Client: The target is an aldolase from Pseudomonadota.

Target sequence: MAQTGSQAQGAKPAGMSDAEWSARIDLAAAHRLADMFGWTNLVYNHITLRVPGESNCFLLKPNDELFNEVTASSLVKLDLDGKVQDGSRSVNVAGFNIHTAVLAARPEINCSIHVHTKAGMAISALDVAVLPLTQGSMRFYNRIAYHDYYGISDKDAERAQIAADIGSMKAMILRNHGLLTCAPGIGEAMMSMKYLIDSCEVQLAVQASGAPLRLPPPDICELAAKQWDNHDKRGNVAEWAALMRMADAFDPTFRR

Starting binder: MSDDSTPGGLTPEQRARLQAEERRRMKKRTRKWLRAVEADDEGMSPESRREVIQALKEKLEQLS

In silico complex, binder last:
């Protein structure tokens, strides 16, 4: 079980698989961590996680909760068409297409994160891409996609355009909007988002100086990016375990 | 001495090179993804697959 002792109080609901309950605990923790990191905007933004064993279903925060109020039991299960599967609780459909486009097009992707951080929004408004300025930024070299702001109201066309733009990537700049990361697992998606936000913060500061930039040669950038690829293949298990300890130390109620 | 007045620290030459490289790589990745979606009959509903193929073809035309 994901938590020891009676302090959990939110025991797994009858009839729910152990795998789904564990995924709910992970996703609730991710919401708490996003709040601790300052990635939130009131009740808005989304982190989604596919339900293990139910490839057409995923979990989403209920509309009326803040990120720091999310618990394993409060998450809502939906199918990829947006139909709620396990109750009548409402969800915020804004930005829904971004996540369902990725999950539907990429069956190997189980976690999708979309945020509006100040630095991320700022970089999303620039002509030039995320630059390989630091070791951490080089992880995105030739590994980040871009999606233009179209103001599209047709949901099917919007989802298809998002799927086309992201392709096989795990990170995307939504121009004039925000950031997206996705991965087979929640640990990789969360670590990728943390590095992407950090990269945007560094780039904004560096470019604000107006000083000439020292960019590494392309073959060095690609080497560094491949080293990150190999690191991420290990599944970010140690990093996720550390993040779970952080969430537990701060407020373990996410396990409820 | 060259007067590099480009905001954000990128010279005009650096910006042009980065944008051209991005466009070339985007075209190459889009072609690769289109071939993969056309060849793979798993992962997407038939309707979603058709829509993604159309979006990819349109993107390639825009990148031409």

Consultant: Every structure and binding effect here is predicted, not measured.

Client: Should the binder change p.Leu10Ile bind worse than the starting design?

Consultant: No, predicted binding is about the same, so the start remains the running best. Both side chains pack from a binder loop against target Val128 and Leu213, suggesting this hydrophobic patch accepts either shape. Binder Arg15 also gains a salt bridge to target Asp127, without net benefit.

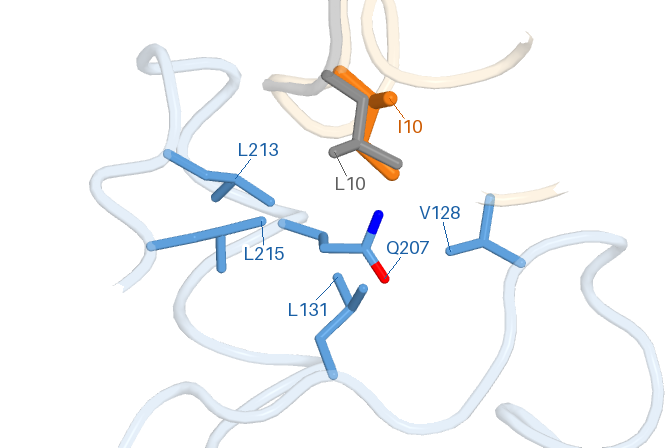
Binder p.Leu10Ile, old side chain gray and new orange, with target residues including Val128 and Leu213 in blue. The close-ups each come from a single predicted structure, whose polar contacts are dashed; some don't hold up in repeat predictions, and the text doesn't count them.

Client: What does p.Gln19Leu do to binding?

Consultant: Decline, as predicted. Binder Gln19, in the first helix, grazes target Asp127, while the leucine candidate cannot be placed reliably. A polar amide probably suits that acidic neighbor better than a hydrocarbon does.

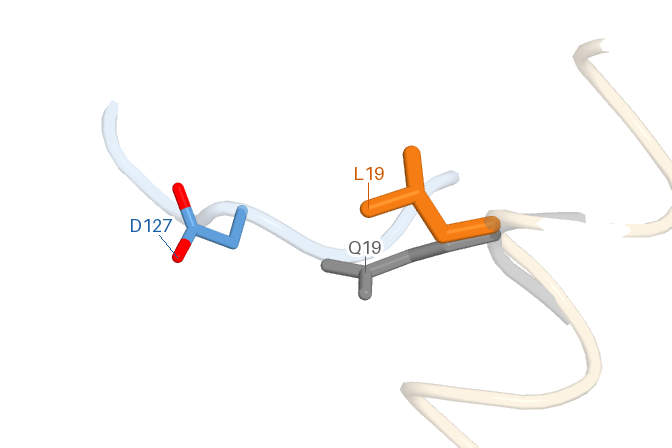
Binder p.Gln19Leu, overlaid on the earlier pose, with target Asp127.

Client: Can I order p.Glu22Gln without worrying about losing binding?

Consultant: No, binding is expected to drop. Binder Glu22, in the first helix, rests against target Tyr146; with glutamine, the pose is uncertain. Their shapes are nearly identical, so the negative charge may matter.

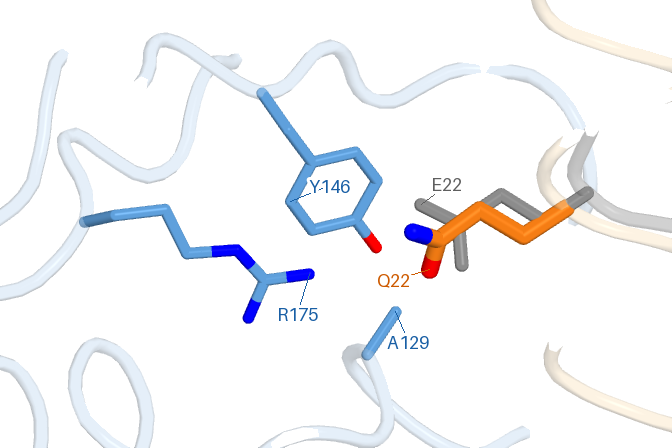
Binder p.Glu22Gln with target Tyr146 and Arg175.

Client: Does p.Arg15Asp/p.Gly43Ser gain or lose affinity?

Consultant: It loses predicted affinity. Binder Arg15, in the first helix, brushes target Val128, and binder loop residue Gly43 skims target Ala104 and Pro107. The candidate has no dependable placement. Either charge reversal or reduced loop flexibility could be responsible.

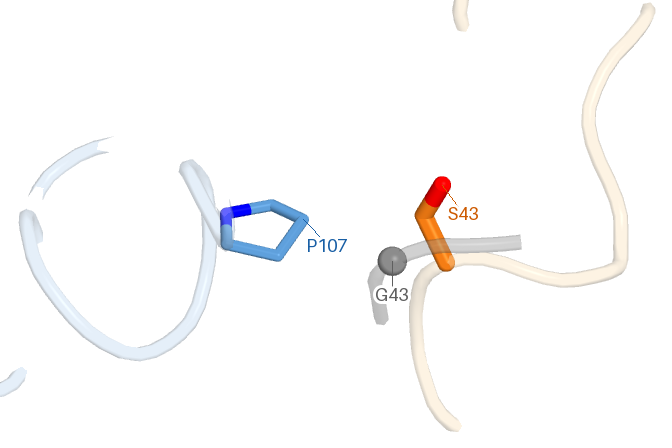
Binder p.Gly43Ser, overlaid on the earlier pose, with target Pro107.

Client: Imagine the running best with only p.Trp33Phe. How would affinity compare?

Consultant: It is predicted to be lower. Binder Trp33, in the first helix, lies against target loop residues Arg106, Gly167 and Ser168; phenylalanine leaves the docking unclear. Its smaller ring lacks a polar group and may suit this partly polar surface less well.

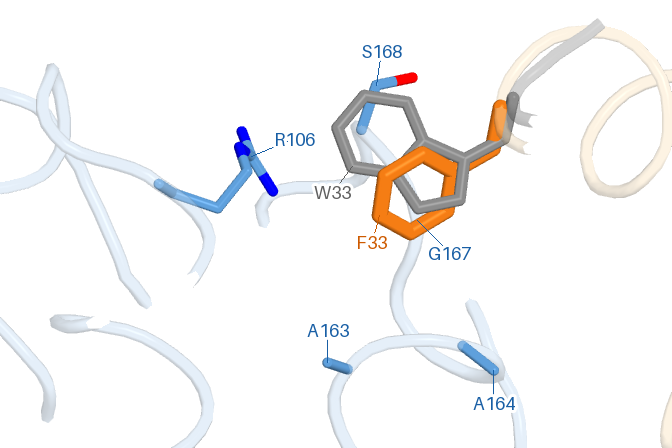
Binder p.Trp33Phe, overlaid on the earlier pose, with target Arg106, Gly167 and Ser168.

Client: Should p.Arg25Lys bind worse than the running best?

Consultant: No, predicted binding is similar, and the running best stands. Binder Arg25, in the first helix, hydrogen-bonds to target Tyr141 and Asn142. Lysine keeps the charge, but the pose is too uncertain to say whether those bonds survive.

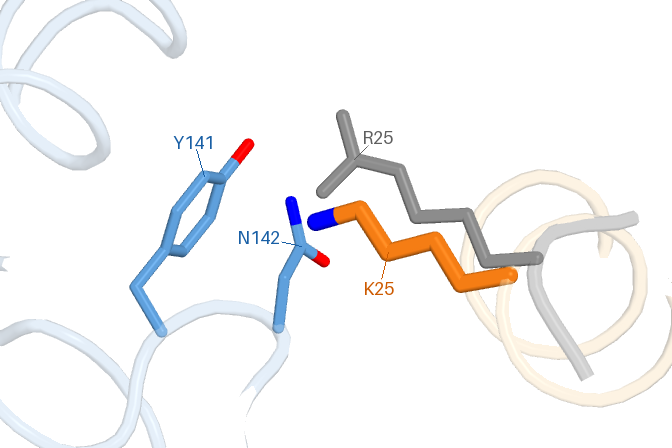
Binder p.Arg25Lys, overlaid on the earlier pose, with target Tyr141 and Asn142.

Client: Briefly, what is the binding consequence of p.Arg25Met?

Consultant: Essentially none is predicted, so arginine stays. The hydrogen bonds to target Tyr141 and Asn142 disappear, and the binder docks differently, with methionine against target Asn56. The tie therefore says little about methionine at the original site.

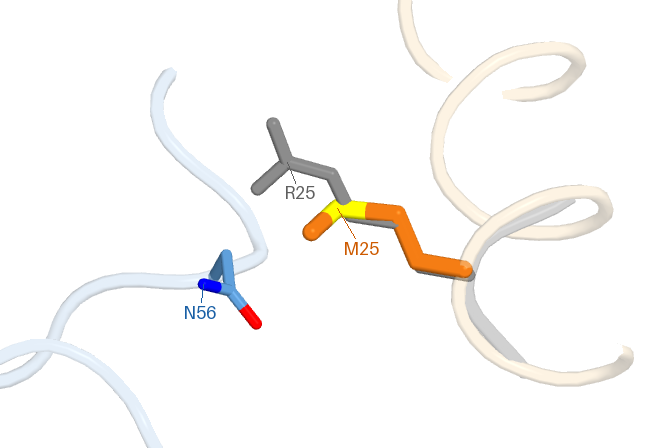
Binder p.Arg25Met with target Asn56, the old binder overlaid on the new pose.

Client: Can I order p.Trp33Tyr/p.Ser48Thr without risking binding?

Consultant: Yes, predicted binding improves, making this the running best. Binder Tyr33 still lies against target Gly167 and Ser168, though no longer Arg106. In the binder's second helix, Ser48 has no stable contact, whereas Thr48 grazes target Ala104 and Ala105. Tyrosine, like tryptophan, pairs a ring with a polar group, which may suit the site, but neither change can be credited alone.

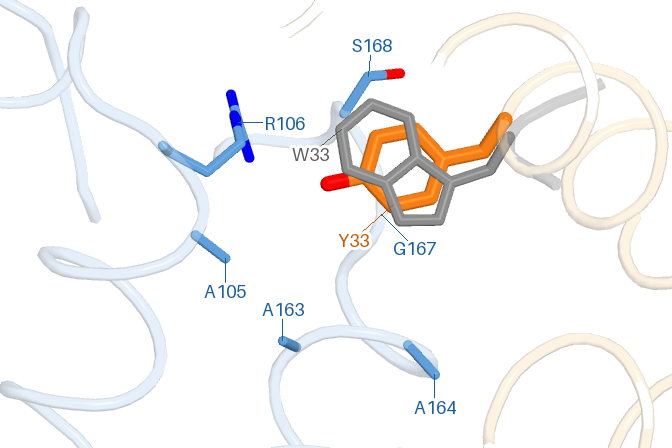
Binder p.Trp33Tyr with target Arg106, Gly167 and Ser168.

Client: Tell me whether p.Glu42Pro gains or loses affinity.

Consultant: It loses a great deal of predicted affinity. Binder loop residue Glu42 has no lasting target contact, and the proline candidate finds no reliable pose. Contacts don't explain this; proline may restrict the loop unfavorably.

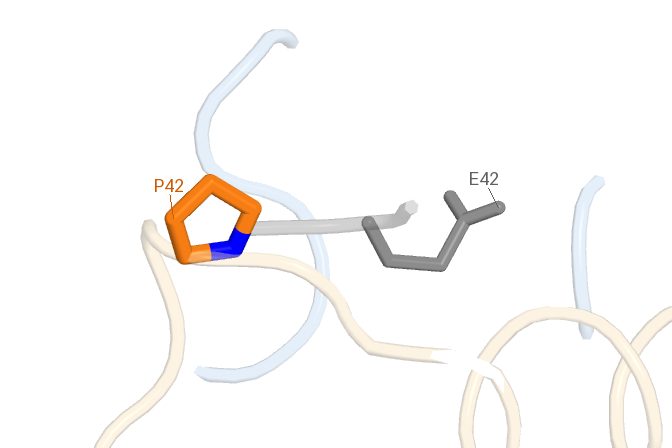
Binder p.Glu42Pro, overlaid on the earlier pose, with no target residue close enough to draw.

Client: How would a version differing only by p.Arg25Asn compare?

Consultant: Its predicted affinity is higher, and it becomes the running best. Binder Arg25 hydrogen-bonds to target Tyr141 and packs against Tyr141 and Asn142; asparagine keeps only the Asn142 packing. Elsewhere, binder Glu51 no longer sits near target Asp156. Relief of that charge repulsion might contribute, since the local contacts don't explain the gain.

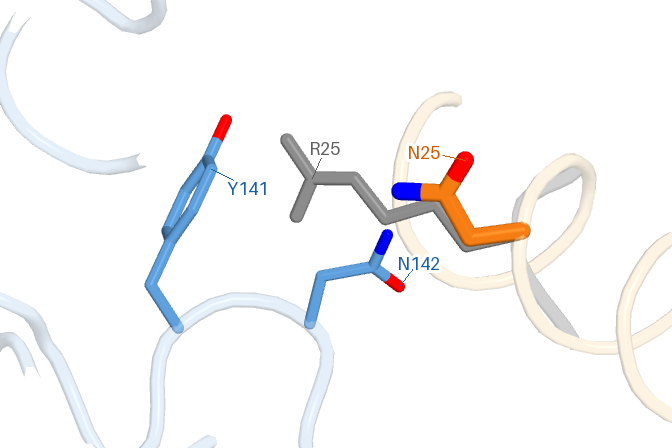
Binder p.Arg25Asn with target Tyr141 and Asn142.

Client: Should p.Leu56Phe bind worse than the running best?

Consultant: Yes, far worse in the predictions. Binder Leu56, in the second helix, sits against Ala164 on a target helix. With phenylalanine, no clear pose emerges; the ring may be too bulky between the helices.

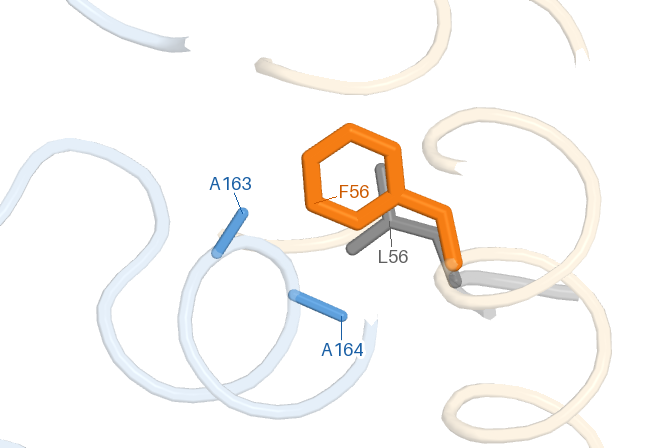
Binder p.Leu56Phe with target Ala163 and Ala164.

Client: Sum up the effect of p.Arg29Thr/p.Met44Gly.

Consultant: A steep predicted decline. Binder Arg29, in the first helix, hydrogen-bonds to target Asn142 and leans on target Met169, while binder loop residue Met44 covers target Ala105. The candidate cannot be docked confidently. Shortening both side chains plausibly removes these contacts, though their effects can't be separated.

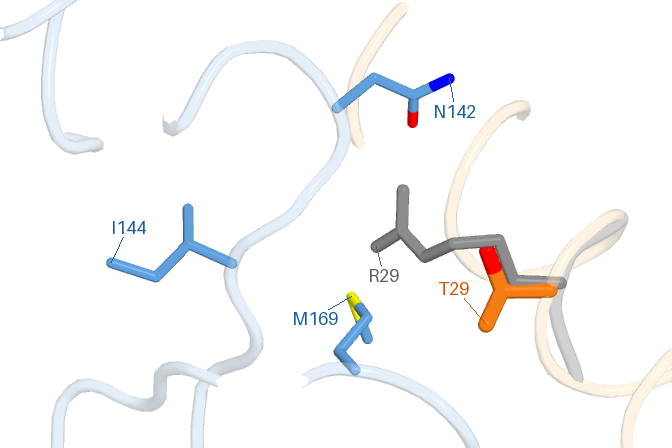
Binder p.Arg29Thr, overlaid on the earlier pose, with target Asn142 and Met169.

Client: Can I order p.Gly9Tyr and keep binding?

Consultant: No, predicted binding drops. Binder loop residue Gly9 forms a backbone-to-backbone hydrogen bond with target Leu213; tyrosine only brushes target Gln207, Ala211 and Leu213. Binder Gly8 also loses its backbone bond to target Gln207, and binder Glu51 again approaches target Asp156. Glycine probably lets the backbones draw close.

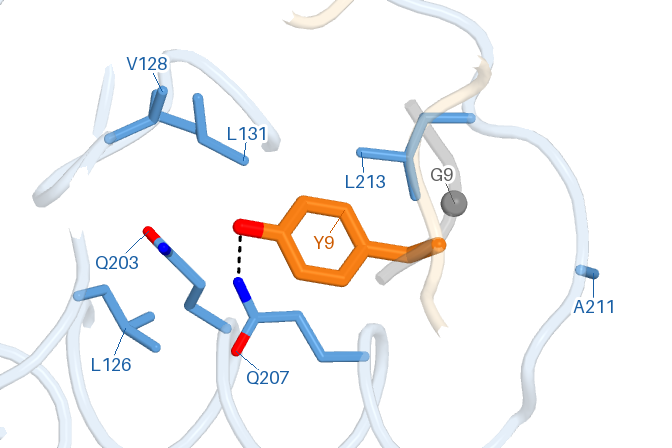
Binder p.Gly9Tyr with target Gln207, Ala211 and Leu213.

Client: Does p.Glu51Ile/p.Ala55Met gain or lose affinity?

Consultant: It is predicted to lose heavily. In the binder's second helix, Glu51 skims target Ala160 and Ala55 nestles against it. The candidate's placement is uncertain. Methionine may crowd that close fit, but isoleucine could also contribute.

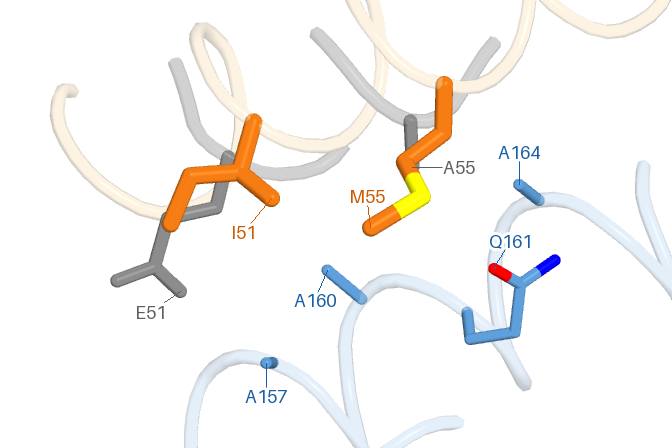
Binder p.Glu51Ile/p.Ala55Met with target Ala157, Ala160, Gln161 and Ala164.

Client: Suppose only p.Ala36Glu differs. How would affinity compare?

Consultant: It is computed to be higher, so this becomes the running best. Neither residue at this position in the binder's first helix touches the target consistently, so contacts leave the gain unexplained. An effect on the binder's own fold is possible.

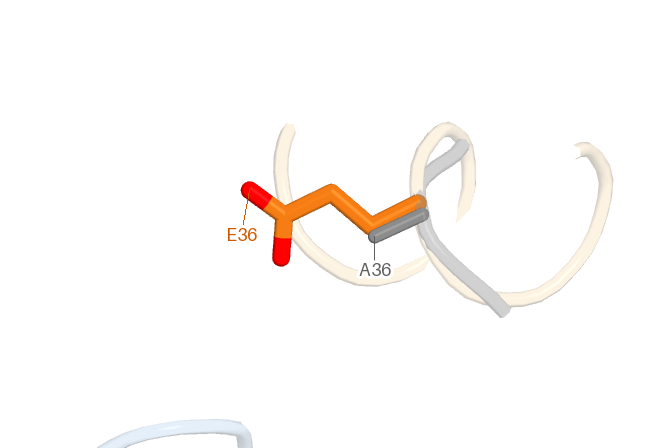
Binder p.Ala36Glu, with no target residue close enough to draw.

Client: Should p.Tyr33Ser bind worse than the running best?

Consultant: Yes, predicted binding is much worse. Binder Tyr33 lies against target Gly167 and Ser168, which serine scarcely reaches. Binder Arg29 gains a hydrogen bond to the backbone of target Asn142, but that apparently cannot replace the ring's broad contact.

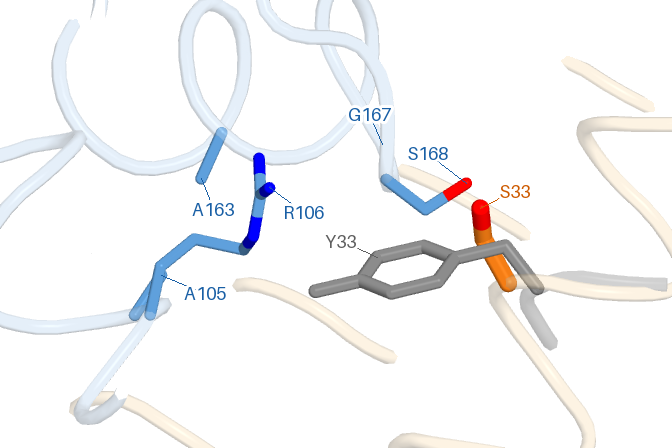
Binder p.Tyr33Ser with target Gly167 and Ser168.

Client: Which design is best overall?

Consultant: The one carrying p.Arg25Asn/p.Trp33Tyr/p.Ala36Glu/p.Ser48Thr. It is predicted to bind far better than the start, with a confidently modelled interface.

Final binder: MSDDSTPGGLTPEQRARLQAEERRNMKKRTRKYLREVEADDEGMSPETRREVIQALKEKLEQLS

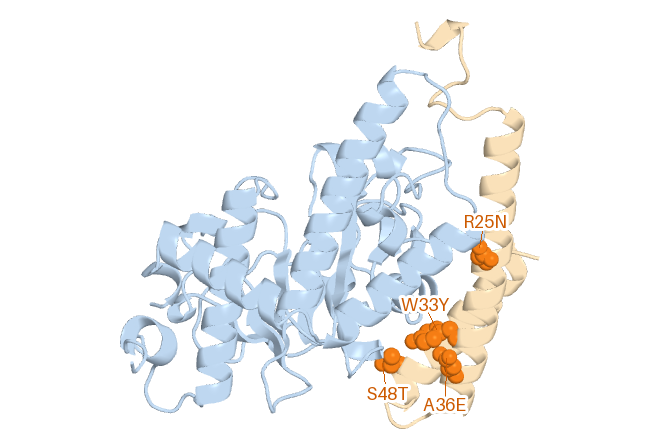
The final complex, target pale blue and binder pale orange, with side chains that differ from the start as orange spheres.

Client: What does this target want from a binder?

Consultant: The predictions favor glycines at binder positions 8 and 9, whose backbones bond to target Gln207 and Leu213, then leucine or isoleucine at 10 against target Val128 and Leu213.

Along the binder's first helix, they favor mostly polar contacts. In the final design, binder Arg15 and Gln19 engage target Asp127, binder Glu21 bonds to target Tyr141, binder Glu22 forms a salt bridge with target Arg175, and binder Asn25 and Arg29 meet target Asn142. Binder position 33 seems to need an aromatic ring with a polar group over target Gly167 and Ser168.

Further along, binder Met44, Ala55 and Leu56 cover target Ala105, Ala160 and Ala164, while binder Lys59 pairs with target Asp165. Binder Glu36 is favored without a steady contact.

In the binder, the predictions argue against added bulk at 9 or 56, leucine at 19, neutralizing 22, phenylalanine or serine at 33, and proline at 42. The changes at 15 and 43, 29 and 44, and 51 and 55 are disfavored as pairs, with their individual effects unknown.